Scientist: The surface this binder covers is a helix bearing arginine and lysine, with a neighbouring strand and loop, on a heavy-metal-associated domain-containing protein from Rhizobacter sp. The binder is a 93-residue minibinder.

Target: MITFKVRDMFSSRSAGTIVKSVKALDSGARVRVNMETHSVEIEPSWARPDALREAIGKAGFTPGLAKVSPPKPPFASDVDLSLP

Starting binder: SNGENSADNDKIFDKFMDVHDEFEAGKISFEEAIEKMKKIAVSPAQKKFVDAIDSYDKFKDPKLLGDAILAWLQNDGNAEEAIEALKEIAAKA

Predicted complex (target, then binder):
Amino acid sequence: MITFKVRDMFSSRSAGTIVKSVKALDSGARVRVNMETHSVEIEPSWARPDALREAIGKAGFTPGLAKVSPPKPPFASDVDLSLP
Amino acid sequence: SNGENSADNDKIFDKFMDVHDEFEAGKISFEEAIEKMKKIAVSPAQKKFVDAIDSYDKFKDPKLLGDAILAWLQNDGNAEEAIEALKEIAAKA
């Protein structure tokens, strides 16, 4: 998982522009946006952090440095222990 | 394909956001916004997604409606995944 802080992403429309730009680069990417933290979380299919950062920059936003972390599983790590 | 092409999903997102902006500006009611989004939603998946938005009172808040519409785009227009995201948004709000 690759995460960028995008401090100038203030609206759902701005977030949508970023999502579109990332998916235009890497159509197999999964993109999650957190509007509270101004964070864009990307699970790429092939794109490297520098290409993803460039795509966000080309969309007109100012991404911070890429933070690389382990992939977040959809259900197992999130929570709650309803299914061991 | 399953995602209906990214260009089609991009257009639907933009049309939904245009309705959201009218609603946020107070130009239309929530009920009018849902009616407009139902007219924009032409596929069964799109209609199912709009019906799911309408099923939660939480999305009468324009900020949360914006998050809901964004979830459509984030999930590539997959109704099942987007609806799961709506449940999470509504639970947190």
């Amino acid at each position: 998982m690759i995460t960028f802080k995008v401090r100038d992403m203030f609206s759902s429309r701005s977030a949508g522009t970023i999502v579109k730009s990332v998916k235009a680069l890497d159509s197999g990417a999964r993109v999650r946006v957190n509007m509270e933290t101004h964070s864009v979380e990307i699970e790429p299919s092939w794109a490297r952090p520098d290409a993803l950062r460039e795509a966000i920059g080309k969309a007109g936003f100012t991404p911070g440095l890429a933070k690389v972390s382990p992939p977040k599983p959809p259900f197992a790590s999130d929570v709650d222990l309803s299914l061991p | 394909s399953n995602g209906e092409n990214s260009a089609d999903n991009d257009k639907i997102f933009d049309k939904f956001m245009d309705v959201h902006d009218e609603f946020e500006a107070g130009k239309i009611s929530f009920e009018e916004a849902i009616e407009k989004m139902k007219k924009i939603a032409v596929s069964p998946a799109q209609k199912k997604f709009v019906d799911a938005i309408d099923s939660y009172d939480k999305f009468k808040d324009p900020k949360l409606l914006g998050d809901a519409i964004l979830a459509w785009l984030q999930n590539d227009g997959n109704a099942e995944e987007a609806i799961e995201a709506l449940k999470e948004i509504a639970a947190k709000a």

Colleague: Every structure and binding effect here is computed, not measured. Each mutant is compared with the incumbent, the best design so far.

Scientist: Binder Leu70, in helix 4, rests against target Ala15 and Val33. Does Leu70Tyr bring stronger predicted binding?

Colleague: No, predicted binding weakens greatly. No reliable bound arrangement emerges, so I can only infer that tyrosine is too bulky for this spot between the target's helix and strand.

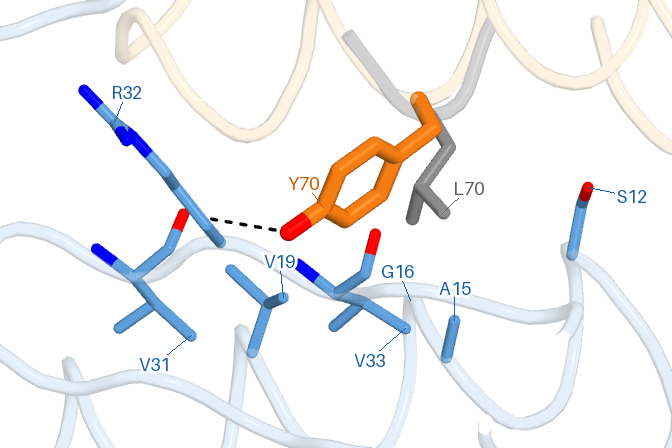
Leu70Tyr near target Ala15 and Val33, with the old side chain gray, the new one orange and target residues blue. Each close-up shows one of several predicted models, with close polar atoms joined by dashes; only those that persist from model to model count as bonds in the text.

Scientist: Binder Ile12, in helix 1, has no steady target contact. What does Ile12Leu do to affinity?

Colleague: It is predicted to leave it about the same. Leucine makes no lasting contact either, and isoleucine stays.

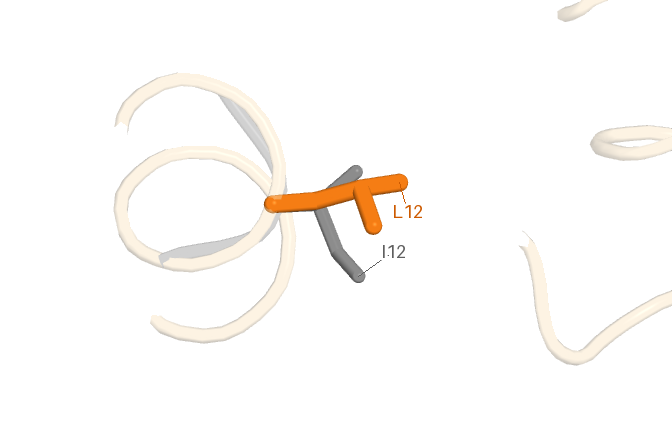
Ile12Leu, with no target residue close enough to draw.

Scientist: Asp76, in a binder loop, forms a salt bridge with target Lys23. How should Asp76Leu rank?

Colleague: Below the incumbent in predicted binding. Leucine still touches that lysine but cannot pair with its charge, which probably explains the loss.

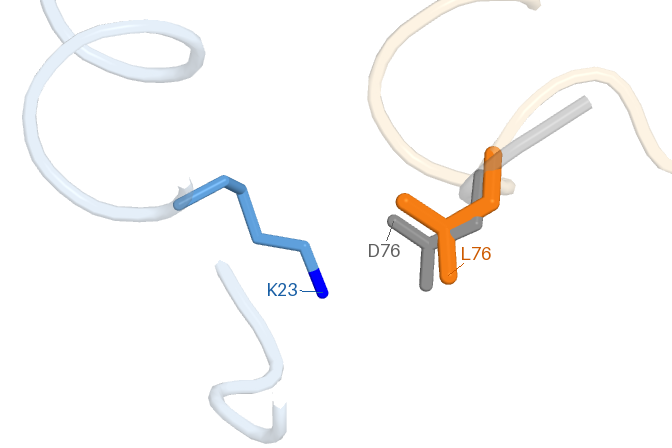
Asp76Leu beside target Lys23.

Scientist: Binder Glu81, in helix 5, forms a salt bridge with target Arg30. Does Glu81Lys damage the interface?

Colleague: No, it is predicted to benefit binding, and this mutant becomes the incumbent. The lysine has no steady target contact, and the binder shifts position. The contacts do not explain why giving up this bridge helps.

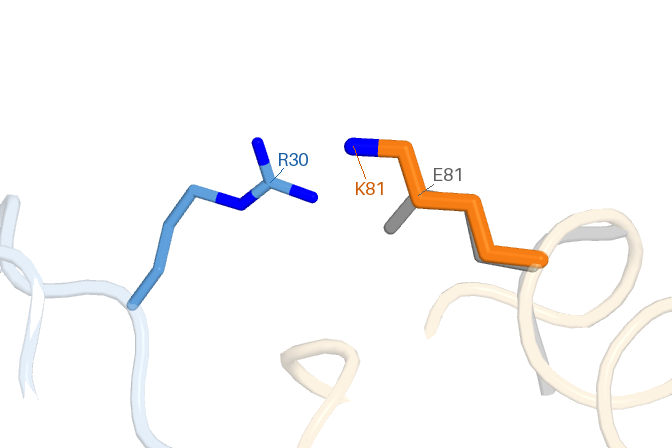
Glu81Lys beside target Arg30.

Scientist: Binder Met17, in helix 1, lies against target Ser12 and Arg13, with a backbone hydrogen bond to the latter. Is Met17Asp expected to enhance or reduce affinity?

Colleague: It is expected to reduce it sharply. Aspartate touches only the arginine, without the hydrogen bond. Binder Phe13 also loses target Arg13, and binder Gln74 loses target Arg32. A short acid apparently cannot replace methionine's long nonpolar chain, even beside a positive charge.

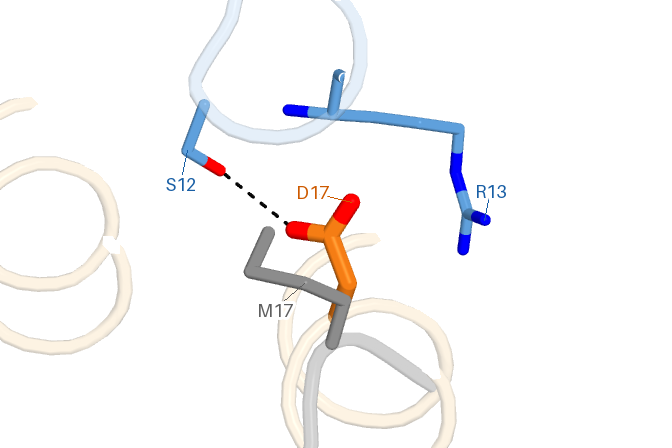
Met17Asp with target Ser12 and Arg13.

Scientist: Back to binder Asp76, the partner of target Lys23. Is Asp76Gly favourable for binding?

Colleague: No, the prediction is unfavourable. Glycine holds no steady contact, and binder Phe13 parts from target Arg13. Since leucine also falls short here, the missing charge is the likely cause.

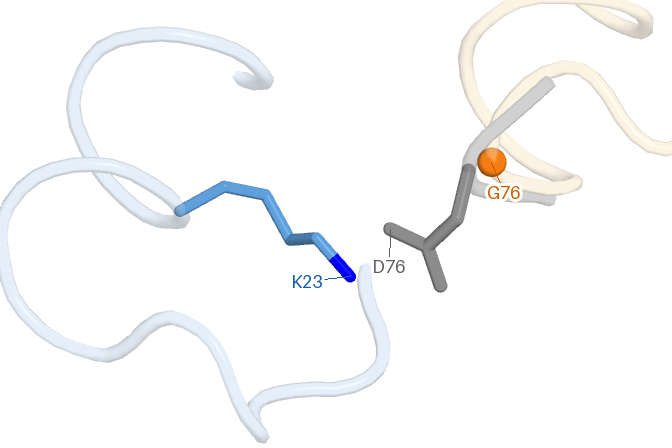
Asp76Gly beside target Lys23.

Scientist: Binder Asp10, in helix 1, touches target Lys20 and shares a backbone hydrogen bond with it. Does Asp10Ile strengthen binding?

Colleague: No, modelled binding is far weaker. Isoleucine still meets the lysine, but the hydrogen bond goes and the binder moves, separating its Phe13 and Gln74 from target Arg13 and Arg32, respectively. A branched hydrocarbon probably suits this charged neighbour poorly.

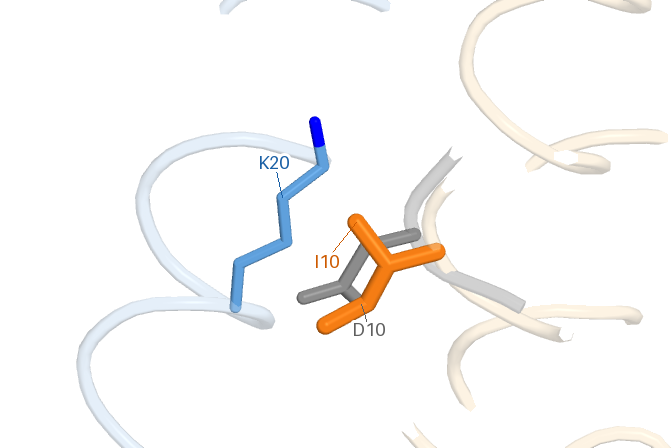
Asp10Ile beside target Lys20.

Scientist: Binder Gly66, in helix 4, just grazes target Ser12. What does Gly66Met do to affinity?

Colleague: It greatly reduces predicted affinity. Methionine contacts target Ser11, Ser12 and Arg13, and in the shifted complex binder Asp67 and Leu70 also reach that Ser12. But binder Asp10 loses its hydrogen bond, and binder Phe13 and Met17 each lose a contact. The added bulk seems to displace helix 1.

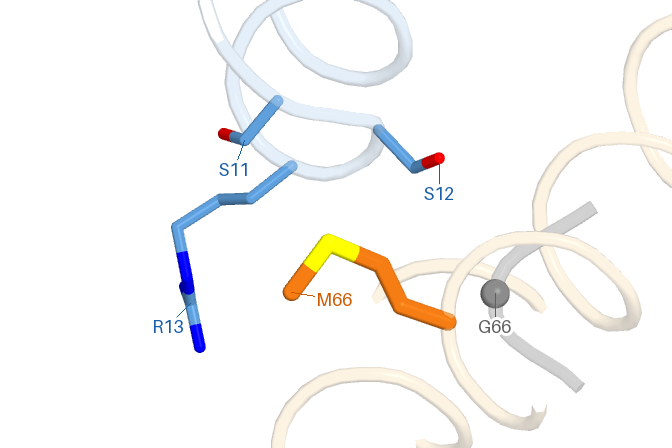
Gly66Met with target Ser11, Ser12 and Arg13.

Scientist: With Glu81Lys in place, binder Leu70 still sits on target Ala15 and Val33. How does Leu70Tyr rank in this background?

Colleague: Far below the incumbent in predicted binding. Again there is no trustworthy placement, consistent with too little room for the ring.

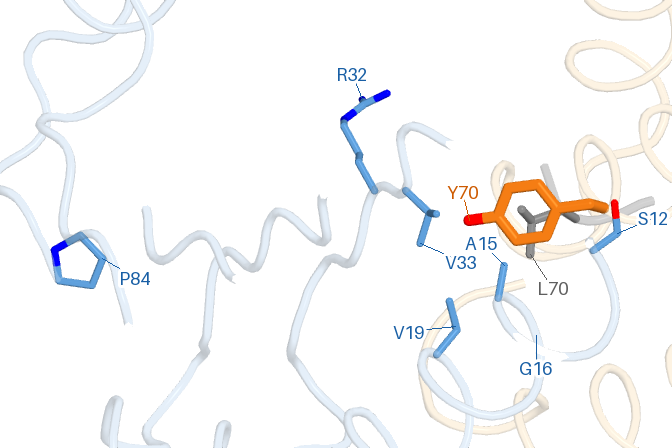
Leu70Tyr with target Ala15, Val19 and Val33.

Scientist: Binder Gln74, in helix 4, leans on target Arg32. Does Gln74Asn damage the interface?

Colleague: Yes, binding is predicted to suffer badly. Asparagine hydrogen-bonds to the backbone of target Val31, the binder shifts, and its Phe13 loses target Arg13. The shorter amide may find a partner only at the expense of the fit elsewhere.

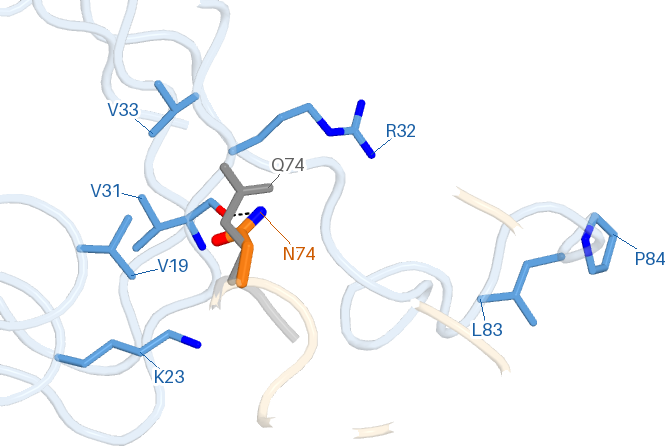
Gln74Asn with target Val31, Arg32 and Val33.

Scientist: Binder Glu88, in helix 5, makes no lasting target contact. Is Glu88Asp expected to enhance or reduce affinity?

Colleague: It is expected to do neither. The shorter acid also finds no steady partner.

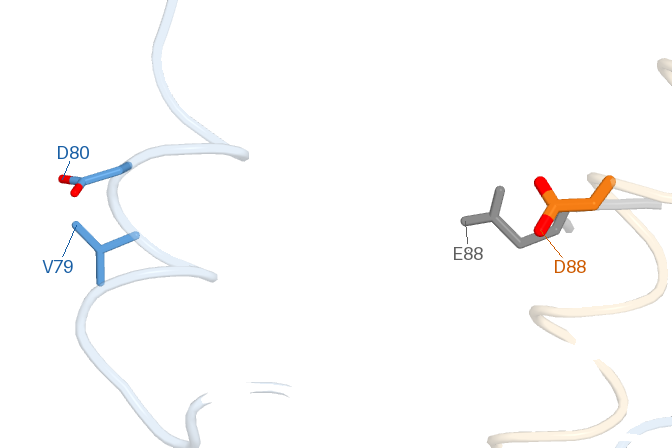
Glu88Asp near target Val79 and Asp80.

Scientist: Is Glu88Ser, which removes the charge from that unengaged position, favourable?

Colleague: It is predicted to be roughly neutral. Serine does not engage the target either, suggesting this position matters little to the interface. Glutamate stays.

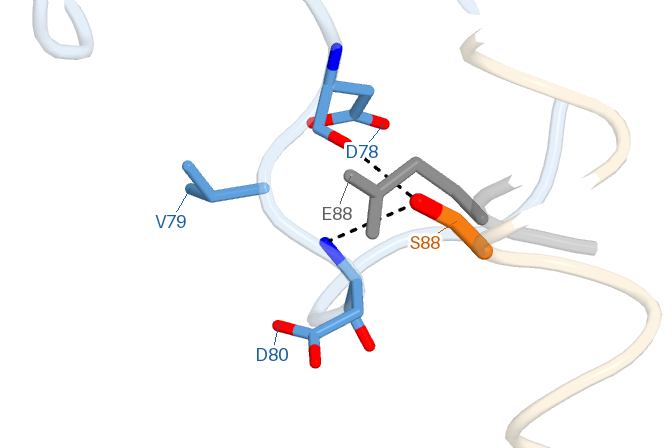
Glu88Ser near target Asp78, Val79 and Asp80.

Scientist: Binder Asp67, in helix 4, only brushes target Ser12. Does Asp67Tyr bring stronger binding than the incumbent's?

Colleague: Yes, stronger binding is predicted, and the mutation joins Glu81Lys in the incumbent. Tyrosine lies against target Met35 and hydrogen-bonds to target Glu36. The binder resettles, its Gln74 trading target Arg32 for a hydrogen bond to the backbone of target Val33. The gain plausibly comes from reaching the target's loop with both a nonpolar ring and a polar tip.

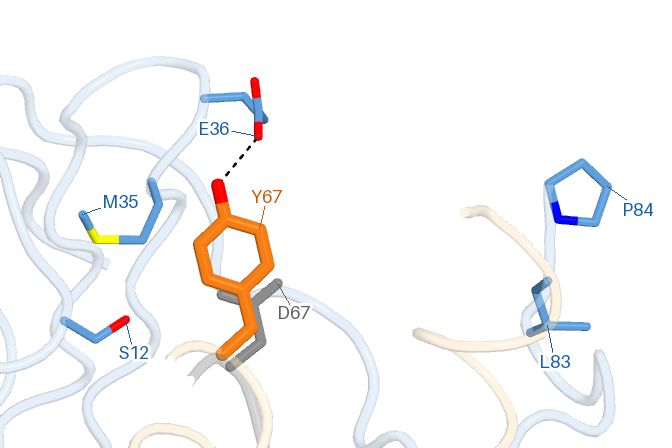
Asp67Tyr with target Ser12, Met35 and Glu36.

Scientist: Binder Asp14, in helix 1, forms a salt bridge with target Lys20. What does Asp14Tyr do to affinity?

Colleague: It reduces computed affinity. Tyrosine touches the lysine and hydrogen-bonds to target Thr17, but the lysine loses its hydrogen bond with binder Asp10 and its contact with binder Phe13. The charge pair probably helps hold this cluster together.

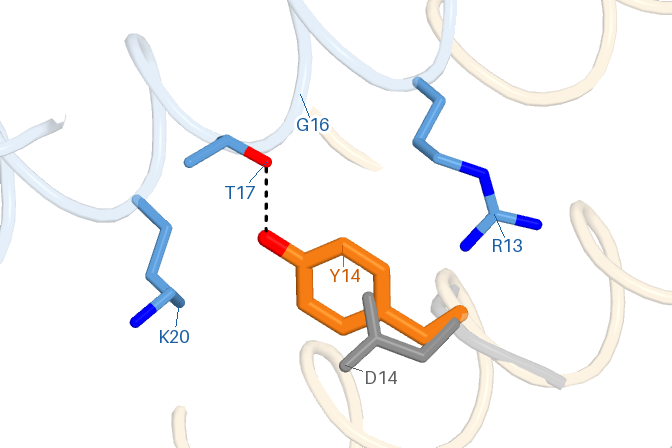
Asp14Tyr with target Thr17 and Lys20.

Scientist: Binder Asp21, further along helix 1, pairs with the charge of target Arg13. How should Asp21Phe rank?

Colleague: Below the incumbent in modelled binding. The ring makes no steady target contact, so a salt bridge is apparently lost with nothing in return.

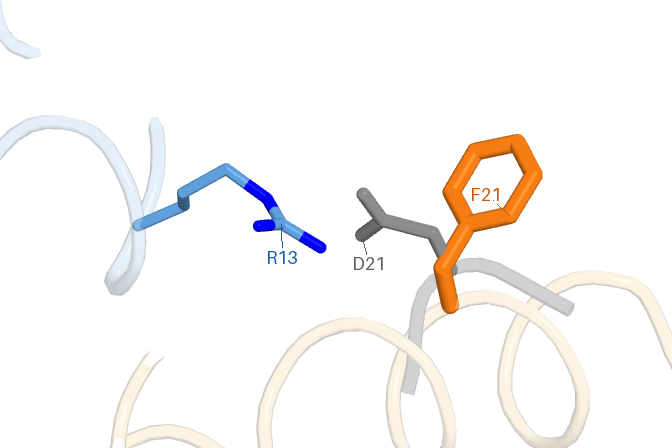
Asp21Phe beside target Arg13.

Scientist: Binder Leu73, in helix 4, nestles against target Gly16, Val19 and Lys20. Does Leu73Ala damage the interface?

Colleague: Yes, predicted binding suffers severely. Alanine scarcely reaches the valine, and binder Asp10 loses its hydrogen bond to the lysine. Leucine likely fills the space over the target's glycine, which a methyl group cannot do.

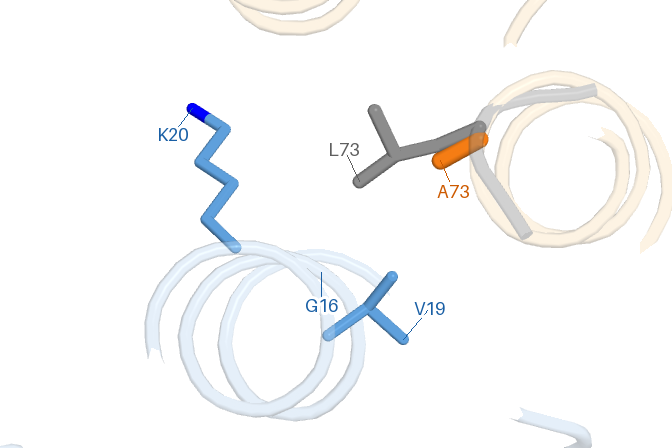
Leu73Ala with target Gly16, Val19 and Lys20.

Scientist: Binder Leu70 now touches target Met35 as well as Ala15 and Val33. Is Leu70Ile expected to enhance or reduce affinity?

Colleague: It is expected to reduce it. Isoleucine keeps only the valine and adds target Ser12. Binder Lys63 gains a salt bridge to target Glu36, and binder Tyr67 reaches target Val33, but binder Asp10 and Gly66 lose their backbone hydrogen bonds and binder Phe13 loses target Arg13. Taken with the tyrosine mutants, this suggests the site reads shape as well as size.

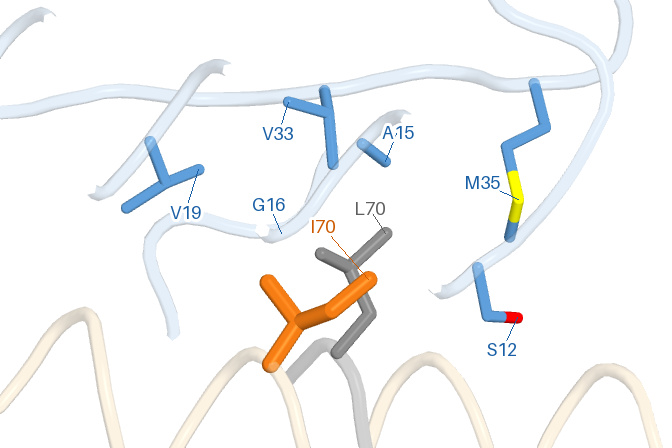
Leu70Ile with target Ser12, Ala15, Val33 and Met35.

Scientist: Binder Gln74 currently hydrogen-bonds to the backbone of target Val33. Is Gln74Lys favourable?

Colleague: No, it is computed to be unfavourable. Lysine instead touches target Val19 and makes a backbone hydrogen bond with target Lys23. Binder Tyr67 loses its bond to target Glu36, and binder Leu70 loses target Met35. Given the asparagine result, glutamine seems to combine suitable reach with a neutral amide.

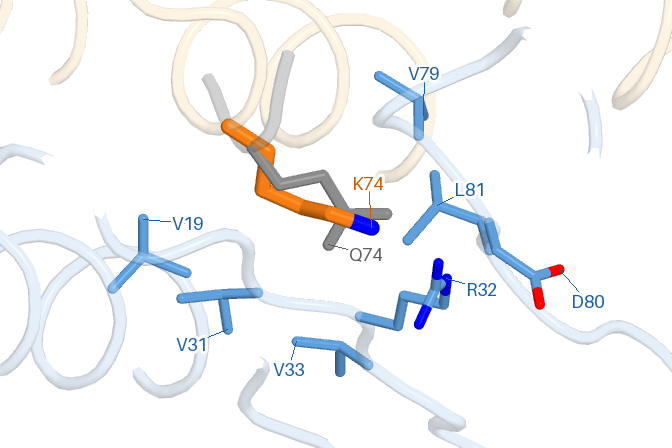
Gln74Lys with target Val19, Arg32 and Val33.

Scientist: Which design is best overall?

Colleague: Asp67Tyr/Glu81Lys, which ranks far above the start in predicted binding and has a confidently modelled interface.

Final binder: SNGENSADNDKIFDKFMDVHDEFEAGKISFEEAIEKMKKIAVSPAQKKFVDAIDSYDKFKDPKLLGYAILAWLQNDGNAEKAIEALKEIAAKA

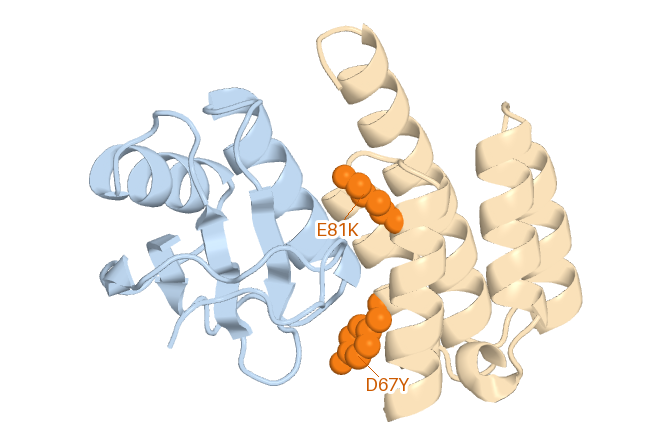
The final complex, with the target pale blue, the binder pale orange and the Asp67Tyr/Glu81Lys side chains as orange spheres.

Scientist: What does this target want from a binder?

Colleague: The predictions favour a closely fitted nonpolar centre: binder Leu70 and Leu73 over target Ala15, Gly16, Val19 and Val33, with binder Met17 against target Ser12 and Arg13. Around it they favour acids facing the target helix's positive charges: binder Asp10 and Asp14 at Lys20, Asp21 at Arg13, and Asp76 at Lys23. Binder Phe13 and Asp18 also make contacts, though no mutant tests them.

On binder helix 4, they prefer tiny glycine at 66, tyrosine at 67 to reach the target's loop, and glutamine at 74 to meet its strand. Lysine outranks glutamate at binder position 81, so not every salt bridge appears worth keeping. The predictions argue against adding bulk at 66 or 70, changing the branching at 70, shrinking 73, placing a short acid at 17, or trading the acids that face the target's helix for uncharged residues, even when new contacts appear.